Mutational analysis of an antibody Fv directed at a four-helix bundle

The starting design was an antibody Fv that sat across a helical face of its target, a four-helix bundle protein from Bacteroidota. All structures and binding outcomes described here were predicted by a computer model of the interface, not measured.

Target: MNEHSHKSFTELEVWKKARALKNEIKELSESFPVEEKYRLTDQIIRSSRGINAAVAEGHGRYTFKDQLHFCIIARGSLSETHNHFIDAFDCKYITEDRLNYFKNKIEEVERLLNGYIAYLRKNV

Starting design: VH: QVQLVQSGAEVKKPGASVKVSCKAFGYTFTIIILHWVRQAPGQGLEWVGWIILSEGITNYAQKFQGRVTMTRDTSISTAYMELSRLRSDDTAVYYCARLGFSSLSFDIWGQGTMVTVSS VL: DIQMTQSPSSVSASVGDRVTIACRASESIGNKLNWYQQRPGKAPQLLIYAASNLQSGVPSRFSGSGSGTDFTLTINSLQPEDFATYYCQQFSPGTATFGGGTKLEIK

Predicted complex (target, then binder):
Amino acid sequence: MNEHSHKSFTELEVWKKARALKNEIKELSESFPVEEKYRLTDQIIRSSRGINAAVAEGHGRYTFKDQLHFCIIARGSLSETHNHFIDAFDCKYITEDRLNYFKNKIEEVERLLNGYIAYLRKNV
Amino acid sequence: QVQLVQSGAEVKKPGASVKVSCKAFGYTFTIIILHWVRQAPGQGLEWVGWIILSEGITNYAQKFQGRVTMTRDTSISTAYMELSRLRSDDTAVYYCARLGFSSLSFDIWGQGTMVTVSS
Amino acid sequence: DIQMTQSPSSVSASVGDRVTIACRASESIGNKLNWYQQRPGKAPQLLIYAASNLQSGVPSRFSGSGSGTDFTLTINSLQPEDFATYYCQQFSPGTATFGGGTKLEIK
């Protein structure tokens, strides 16, 4: 069964949720101090956009091994994004409530991504 | 900060096997995609393969198919590369390297393990 | 398999010179091209990823350009620590391929 290879990556639930997350992160990062522009702000924008990019690239790949490889990259980018939120909290750029809000969004994406990874693993 | 520390130099005879280790510090081991790259004396870099540490799934360069095995032990944050039926042209420094997720590049390298294959 | 052709294989230059190193892929790889520096006896170190992005801590005298099949690494105003071997590398599904290397030697 190769249903995922015939649908656009934009129909994947994990891609949709990661897209929403990265857009919220972009908006949040505009509140960070200007001295972070080439540091934390750049890092969190790149890592969050990397989630969507890796899922999209994997979806276009022919083999299940290649698809899995990119989904593992996406999961790594999600973990980096979580770490950047912790850094933002430690720097006092966000409140604990905002940290917890984004943690919950990250966990939702992680569950979807792990489900997709499990599917791909079975087919390698 | 992430650090990759490799096992020490090895001297082997043709036909033997070698197992090189790569221990990860300062990062969650299981989210790493680890690559192995070798370099013969005076030569360029040659990709050997990768392992997804969370899954144990591997992919090897065709040149090494049937001779290389990559494994890991997540309980001690250590990955392994075993190369069997060694030949003199397997003499090289063997590196482990992490794939950076945002950069899609090898942003962290182990120090290298010299493997010498001689009669 | 994607082949990476790197030129020149070696170059002699003086401190303060501008040096350009070329890398050509056998098929289009978009911007998925990385550059590494390797000093004698050391592991390679990432300089540039995705054709033009400097890795953290890399001096601004290094720059990368190109897309598709043709890529360049440029070092403006060479410093003594820049004498090393440079490798380009493409990342494609399931593999990584390095160029043959360019040895930069002090004149």
């Amino acid at each position: 069964m190769n249903e995922h290879s015939h649908k656009s990556f934009t129909e994947l639930e994990v891609w949709k949720k990661a897209r929403a997350l990265k857009n919220e992160i972009k908006e949040l990062s505009e509140s960070f101090p200007v001295e972070e522009k080439y540091r934390l702000t750049d890092q969190i924008i790149r890592s969050s956009r990397g989630i969507n990019a890796a899922v999209a690239e994997g979806h276009g790949r022919y083999t299940f091994k290649d698809q899995l490889h990119f989904c593992i990259i996406a999961r790594g980018s999600l973990s980096e994004t979580h770490n950047h939120f912790i850094d933002a909290f430690d720097c006092k750029y966000i409140t604990e409530d905002r940290l917890n809000y984004f943690k919950n969004k990250i966990e939702e994406v992680e569950r979807l991504l792990n489900g997709y990874i499990a599917y791909l693993r079975k087919n390698v | 900060q992430v650090q990759l520390v490799q096992s020490g130099a090895e001297v082997k005879k043709p036909g033997a096997s070698v197992k090189v280790s790569c221990k990860a510090f300062g990062y969650t081991f299981t989210i790493i995609i680890l690559h192995w790259v070798r370099q013969a004396p005076g030569q360029g870099l040659e990709w050997v393969g990768w392992i997804i540490l969370s899954e144990g799934i591997t992919n090897y360069a065709q040149k090494f198919q049937g001779r290389v095995t990559m494994t890991r032990d997540t309980s001690i944050s250590t990955a392994y590369m075993e190369l069997s039926r060694l030949r003199s042209d397997d003499t090289a420094v063997y590196y482990c390297a992490r794939l950076g997720f945002s950069s899609l590049s090898f942003d962290i390298w182990g120090q290298g393990t010299m493997v010498t294959v001689s009669s | 398999d994607i082949q990476m052709t790197q030129s020149p294989s070696s170059v002699s230059a003086s401190v303060g010179d501008r040096v350009t190193i070329a890398c050509r892929a056998s098929e289009s790889i978009g911007n998925k091209l990385n550059w590494y520096q390797q000093r004698p006896g050391k592991a390679p170190q990432l300089l540039i990823y995705a054709a033009s992005n400097l890795q953290s801590g890399v001096p601004s005298r290094f720059s990368g350009s190109g897309s598709g099949t043709d890529f360049t690494l440029t070092i403006n105003s060479l410093q003594p620590e820049d004498f090393a071997t440079y490798y380009c590398q493409q990342f494609s599904p399931g593999t990584a391929t390095f160029g043959g290397g360019t040895k930069l030697e002090i004149k």

Residues were numbered sequentially along each chain. At the centre, heavy-chain Ile33, Trp50, Ile52, Leu99, Phe101 and Leu104, with light-chain Phe91, covered a patch formed by target His69, Ile72 and Ile73. Polar contacts surrounded it, including salt bridges from heavy-chain Glu55 to target Arg121 and from light-chain Lys32 to target Glu57. Each candidate was built on and compared with the best design so far, called the reference.

The first candidate combined heavy-chain S54T, G100R and F106L. Ser54 in CDR-H2 had hydrogen-bonded to target Arg75, while the two CDR-H3 residues had no lasting target contact. The modelled interface deteriorated sharply, and the Fv could not be placed reliably. Replacing glycine with bulky arginine may have distorted CDR-H3, although any of the three mutations could have contributed.

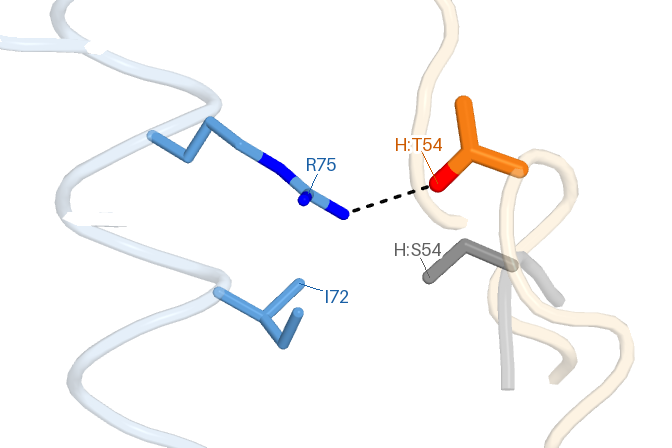
Heavy-chain S54T beside target Ile72 and Arg75, with the old side chain gray, the new one orange and target residues blue. In every panel, a dashed line is a polar contact in that particular model; only those that persist from model to model count as bonds in the text.

The second candidate carried heavy-chain I57W and S102Y with light-chain N53E. Ile57 had rested against target Val124, while Ser102 and Asn53 had hydrogen-bonded to target Glu80 and Arg46, respectively. The set was computed to be strongly unfavorable and gave no dependable binding geometry. The large aromatic rings may have lacked room.

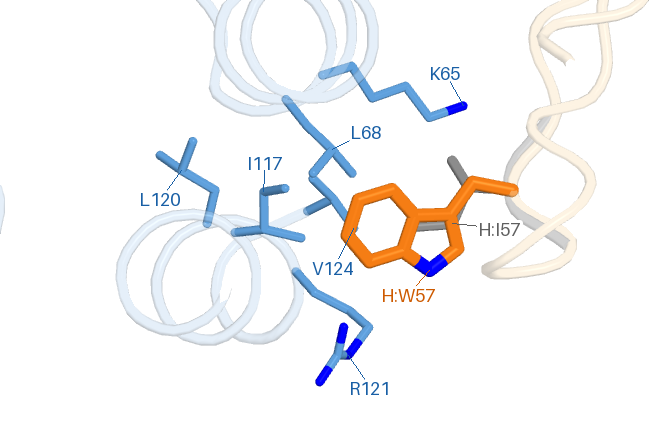
Heavy-chain I57W, overlaid on the reference pose, near target Lys65, Leu68, Arg121 and Val124.

Heavy-chain Y27R was next paired with light-chain Y49L. The former tyrosine, in CDR-H1, had only grazed target Gly76 and Glu80; the latter, in the framework, had hydrogen-bonded to target Arg46. The modelled interface deteriorated greatly, leaving the orientation uncertain. Leucine could not supply that hydrogen bond, and either ring may also have supported neighbouring loops.

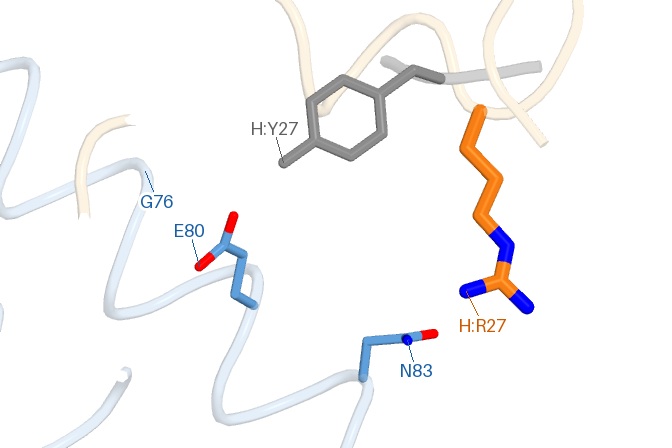
Heavy-chain Y27R, overlaid on the reference pose, near target Gly76, Glu80 and Asn83.

The fourth candidate, heavy-chain S54A and L99T, altered the serine bonded to target Arg75 and a CDR-H3 leucine lying against target Ile73. It was computed to be highly unfavorable, and no trustworthy complex emerged. Loss of the serine hydroxyl, poorer hydrophobic cover of the isoleucine, or both could have been responsible.

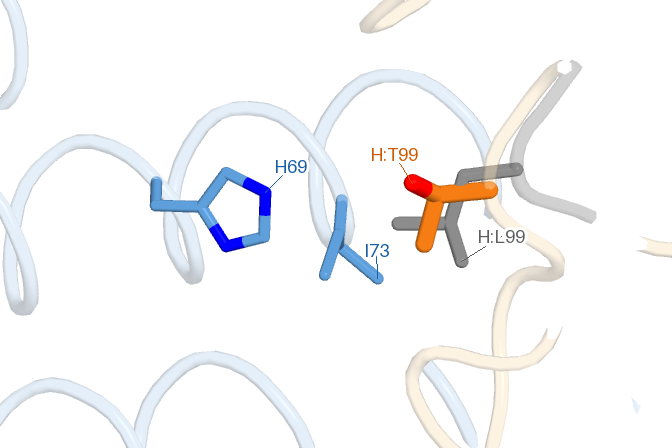
Heavy-chain L99T with target His69 and Ile73.

Light-chain S92D changed a single CDR-L3 residue that had made no persistent target contact. The modelled interface improved, and this candidate became the reference. Asp92 formed a salt bridge with target Arg61, while light-chain Pro93 lost its packing against that arginine. Since the arginine also lay near positively charged light-chain Lys32, an added carboxylate probably suited the site, despite the like charge of nearby target Asp66.

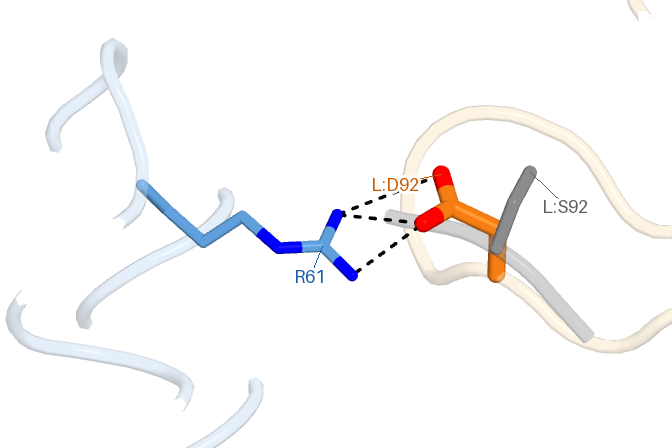
Light-chain S92D with target Arg61.

The sixth candidate exchanged three aromatic residues through heavy-chain W50L and F101W and light-chain F91L. Trp50 and Phe91 had both contacted target His69, and Phe101 had lain over target Ile73, Gly76 and Glu80. The combination was computed to be very unfavorable, with no reliable placement. The leucines may have left the histidine poorly enclosed, or the new tryptophan may have crowded the helix.

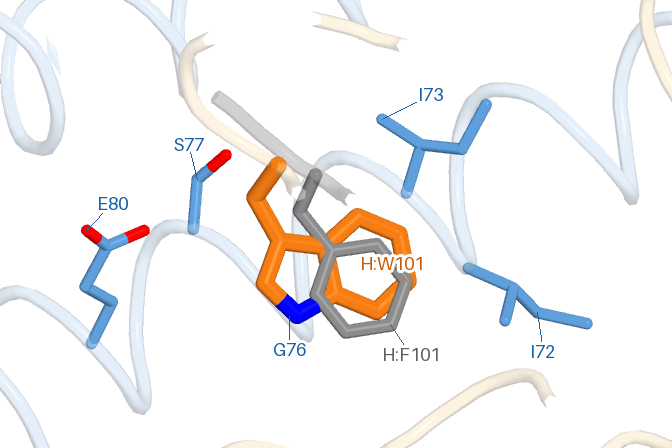
Heavy-chain F101W with target Ile72, Ile73, Gly76, Ser77 and Glu80.

Heavy-chain I57V shortened a CDR-H2 side chain that, in this reference, touched target Lys65 and Val124. The modelled interface was essentially unchanged, and the reference was retained. Valine kept both contacts and also met target Leu68, suggesting that isoleucine's extra carbon was dispensable.

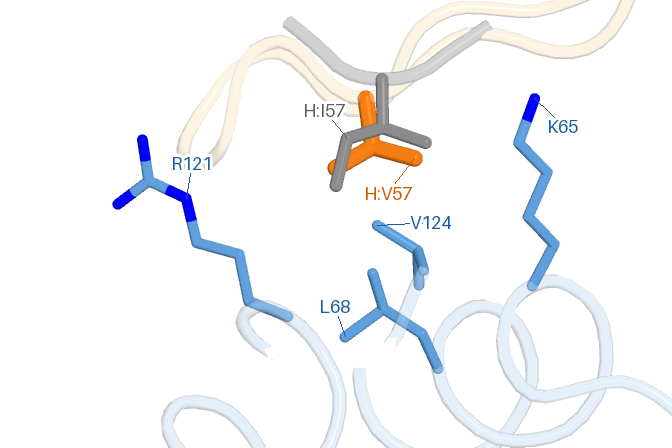
Heavy-chain I57V with target Lys65, Leu68, Arg121 and Val124.

In the same loop, heavy-chain E55W replaced the glutamate that had packed against target Arg121 and formed a salt bridge with it. The modelled interface deteriorated severely, and no new contacts could be assigned with confidence. Here the loss belonged to one mutation, which probably acted by removing the charge pairing, adding excessive bulk, or both.

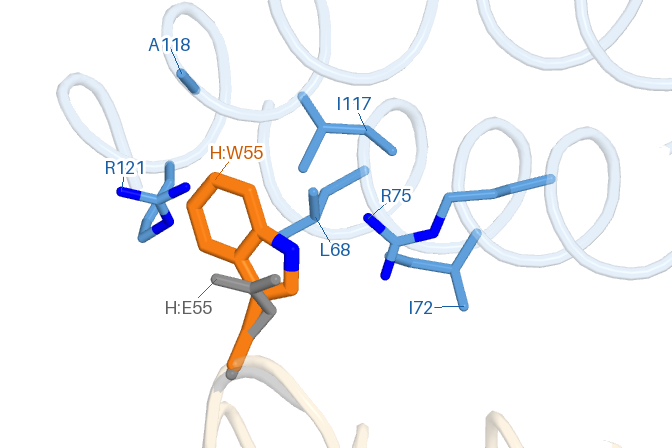
Heavy-chain E55W, overlaid on the reference pose, near target Ile72, Arg75, Ile117 and Arg121.

The ninth candidate combined heavy-chain I31Q and F101H with light-chain G94S. Ile31 had brushed target Ile72 and Ser79, Phe101 had covered target Ile73, Gly76 and Glu80, and Gly94 had scarcely reached target Asp66. The set was computed to be favorable and was carried forward. Gln31 hydrogen-bonded to target Ser79. His101 packed against target Ile73, Gly76 and Ser77 and hydrogen-bonded to both Glu80 and the Gly76 backbone, although heavy-chain Ser102 lost its own bond to that glutamate. Ser94 remained marginal. Hydrogen-bonding side chains plausibly matched this polar stretch of helix better, but their contributions were not separated.

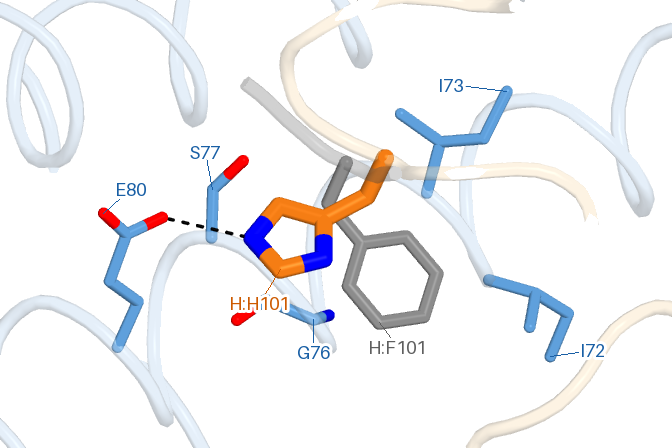
Heavy-chain F101H with target Ile72, Ile73, Gly76, Ser77 and Glu80.

Heavy-chain I57V then reappeared alongside light-chain A96T. Ile57 had contacted target Lys65, Leu68 and Val124, whereas Ala96 in CDR-L3 had no regular target partner. The modelled interface improved, and both mutations entered the reference. Valine kept the same partners and threonine acquired none, but heavy-chain Asn59 now packed against target Lys65 and light-chain Ser94 hydrogen-bonded to target Asp66. Because I57V alone had been neutral, Thr96 may have helped indirectly by adjusting CDR-L3, although the background had also changed.

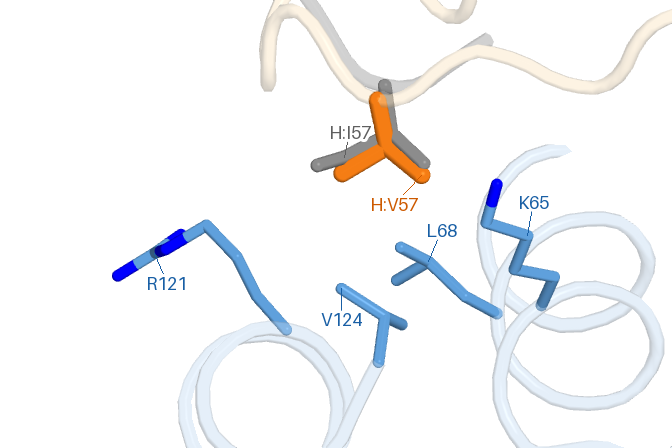
Heavy-chain I57V among target Lys65, Leu68, Arg121 and Val124.

The eleventh candidate contained heavy-chain I33L and N59D and light-chain P93L. Ile33 had contacted target His69 and Ile72, Asn59 target Lys65, and Pro93, by this stage, target Arg61, His69 and Phe70. It was computed to be unfavorable. Leu33 additionally reached target Ile73, and Leu93 exchanged target Arg61 for Asp66. Target His69 gained contacts with heavy-chain His35 and Ile52 but lost light-chain Phe91. Asp59 still met the lysine but lay near target Asp66, so charge repulsion, or a looser loop without proline, may have outweighed the gains.

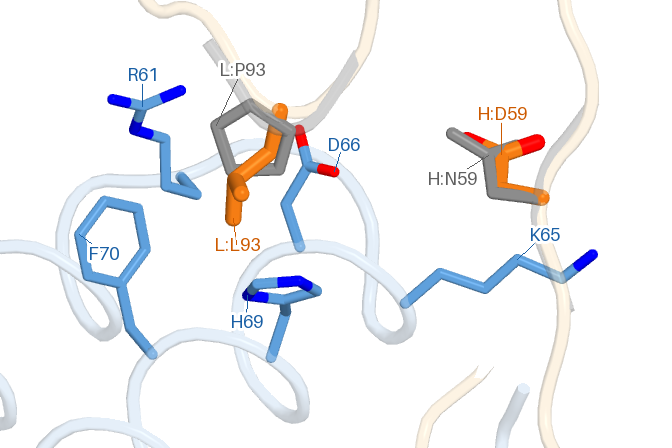
Light-chain P93L and heavy-chain N59D with target Arg61, Lys65, Asp66, His69 and Phe70.

Heavy-chain T30W and I52M were tested with light-chain S94K. Thr30 had skimmed target Arg75, Ile52 had rested on target Leu68 and Ile72, and Ser94 had bonded to target Asp66. The modelled interface deteriorated substantially. Trp30 stayed peripheral, Met52 added target His69 to its partners, and heavy-chain Glu55 reached target Ile72, but Lys94 hardly touched the aspartate. The lost hydrogen bond and methionine's flexibility may have mattered, though the contacts did not fully explain so large a decline.

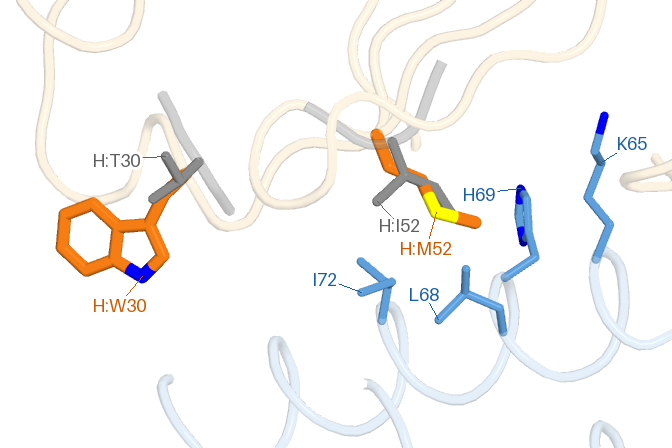
Heavy-chain I52M and T30W with target Lys65, Leu68, His69 and Ile72.

The thirteenth candidate introduced heavy-chain I33Y and V57D. Ile33 had lain against target His69 and Ile72, and Val57 against target Lys65, Leu68 and Val124. The pair was computed to be strongly unfavorable. Tyr33 hydrogen-bonded to the target His69 backbone and contacted Ile72 and Ile73, while Asp57 formed a salt bridge with target Arg121. However, the Fv shifted, and heavy-chain Trp50, Ile52 and Glu55 lost packing with target Lys65, Leu68 and Ile117, respectively. The new polar bonds apparently could not compensate for the disrupted fit of CDR-H2.

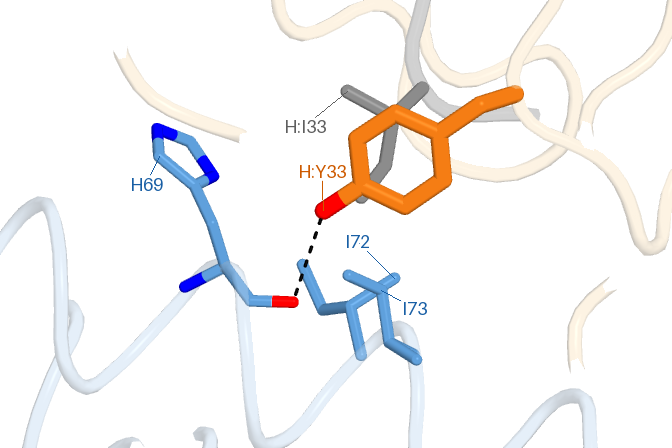
Heavy-chain I33Y with target His69, Ile72 and Ile73.

Another candidate joined heavy-chain H101A to light-chain K32R and D92K. His101 had engaged the target helix from Ile73 to Glu80, while Lys32 and Asp92 had formed salt bridges with target Glu57 and Arg61, respectively. The modelled interface deteriorated steeply. Arg32 preserved its bridge, but Ala101 touched only target Gly76 and Lys92 had no stable partner. Among other rearrangements, heavy-chain Ser102 regained target Glu80 and heavy-chain Glu55 lost a bridge to target Arg75. Removing the imidazole and reversing the charge beside target Arg61 were both plausible causes.

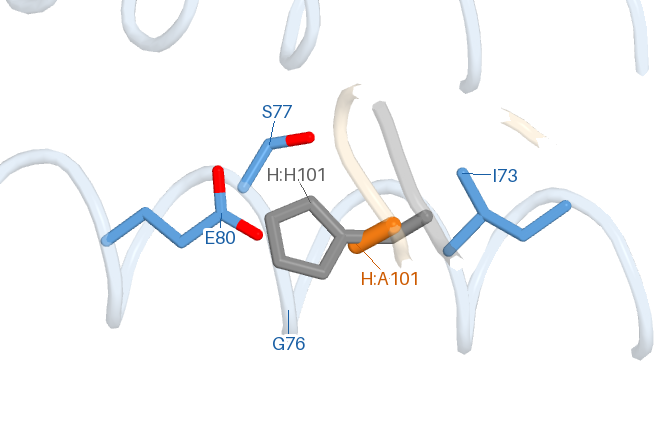
Heavy-chain H101A with target Ile73, Gly76, Ser77 and Glu80.

The fifteenth candidate carried heavy-chain T28I and G100S with light-chain F91Y. Neither heavy-chain residue had consistently touched the target, while Phe91 had packed against target His69. The set was computed to be favorable and became the reference. Tyr91 retained the packing and added a hydrogen bond to the histidine. Its hydroxyl offered the most direct explanation, although Ile28 and Ser100, still without steady contacts, could have influenced loop shape.

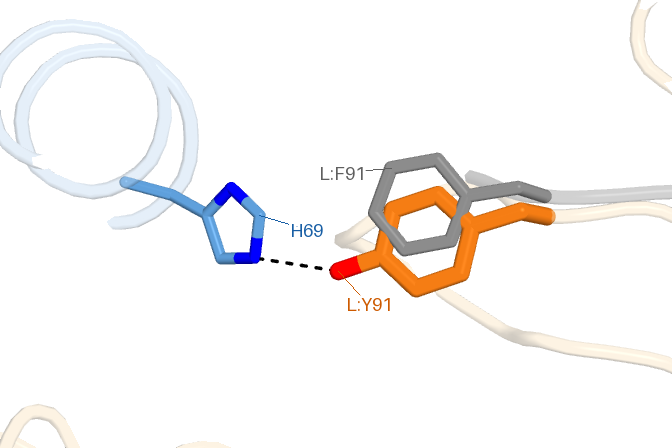
Light-chain F91Y with target His69.

This candidate was the best overall, with a confidently modelled interface and predicted binding far better than at the start. It retained heavy-chain T28I, I31Q, I57V, G100S and F101H, and light-chain F91Y, S92D, G94S and A96T.

Final design: VH: QVQLVQSGAEVKKPGASVKVSCKAFGYIFTQIILHWVRQAPGQGLEWVGWIILSEGVTNYAQKFQGRVTMTRDTSISTAYMELSRLRSDDTAVYYCARLSHSSLSFDIWGQGTMVTVSS VL: DIQMTQSPSSVSASVGDRVTIACRASESIGNKLNWYQQRPGKAPQLLIYAASNLQSGVPSRFSGSGSGTDFTLTINSLQPEDFATYYCQQYDPSTTTFGGGTKLEIK

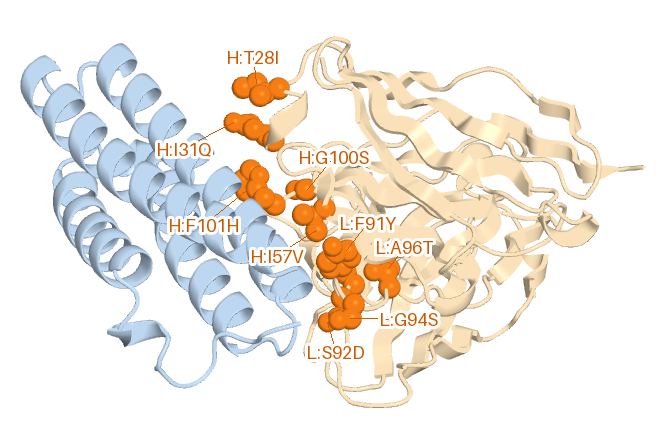
The final complex, with the target pale blue, the binder pale orange and side chains differing from the start as orange spheres.

Taken together, the predictions favored a closely fitted core over target Leu68, His69, Ile72 and Ile73. It comprised aliphatic residues at heavy-chain 33, 52, 99 and 104, valine or isoleucine at heavy-chain 57, and aromatic rings at heavy-chain 50 and light-chain 91, the latter able to hydrogen-bond. Around it they favored complementary charges: acids at heavy-chain 55, facing target Arg75 and Arg121, and at light-chain 92, facing target Arg61, with a base at light-chain 32 for target Glu57. Heavy-chain Gln31, Ser54 and His101 and light-chain Ser94 supplied hydrogen bonds to target Ser79, Arg75, Glu80 and Asp66, respectively.

The two acids had the clearest support, from single mutations. More tentatively, the combined mutations argued against bulky rings at heavy-chain 33 or 57, acids at heavy-chain 57 or 59, lysine at light-chain 92 or 94, and stripping the rings from heavy-chain 50 and 101 or light-chain 91. The predictions tended to favor new polar bonds where the core packing was preserved.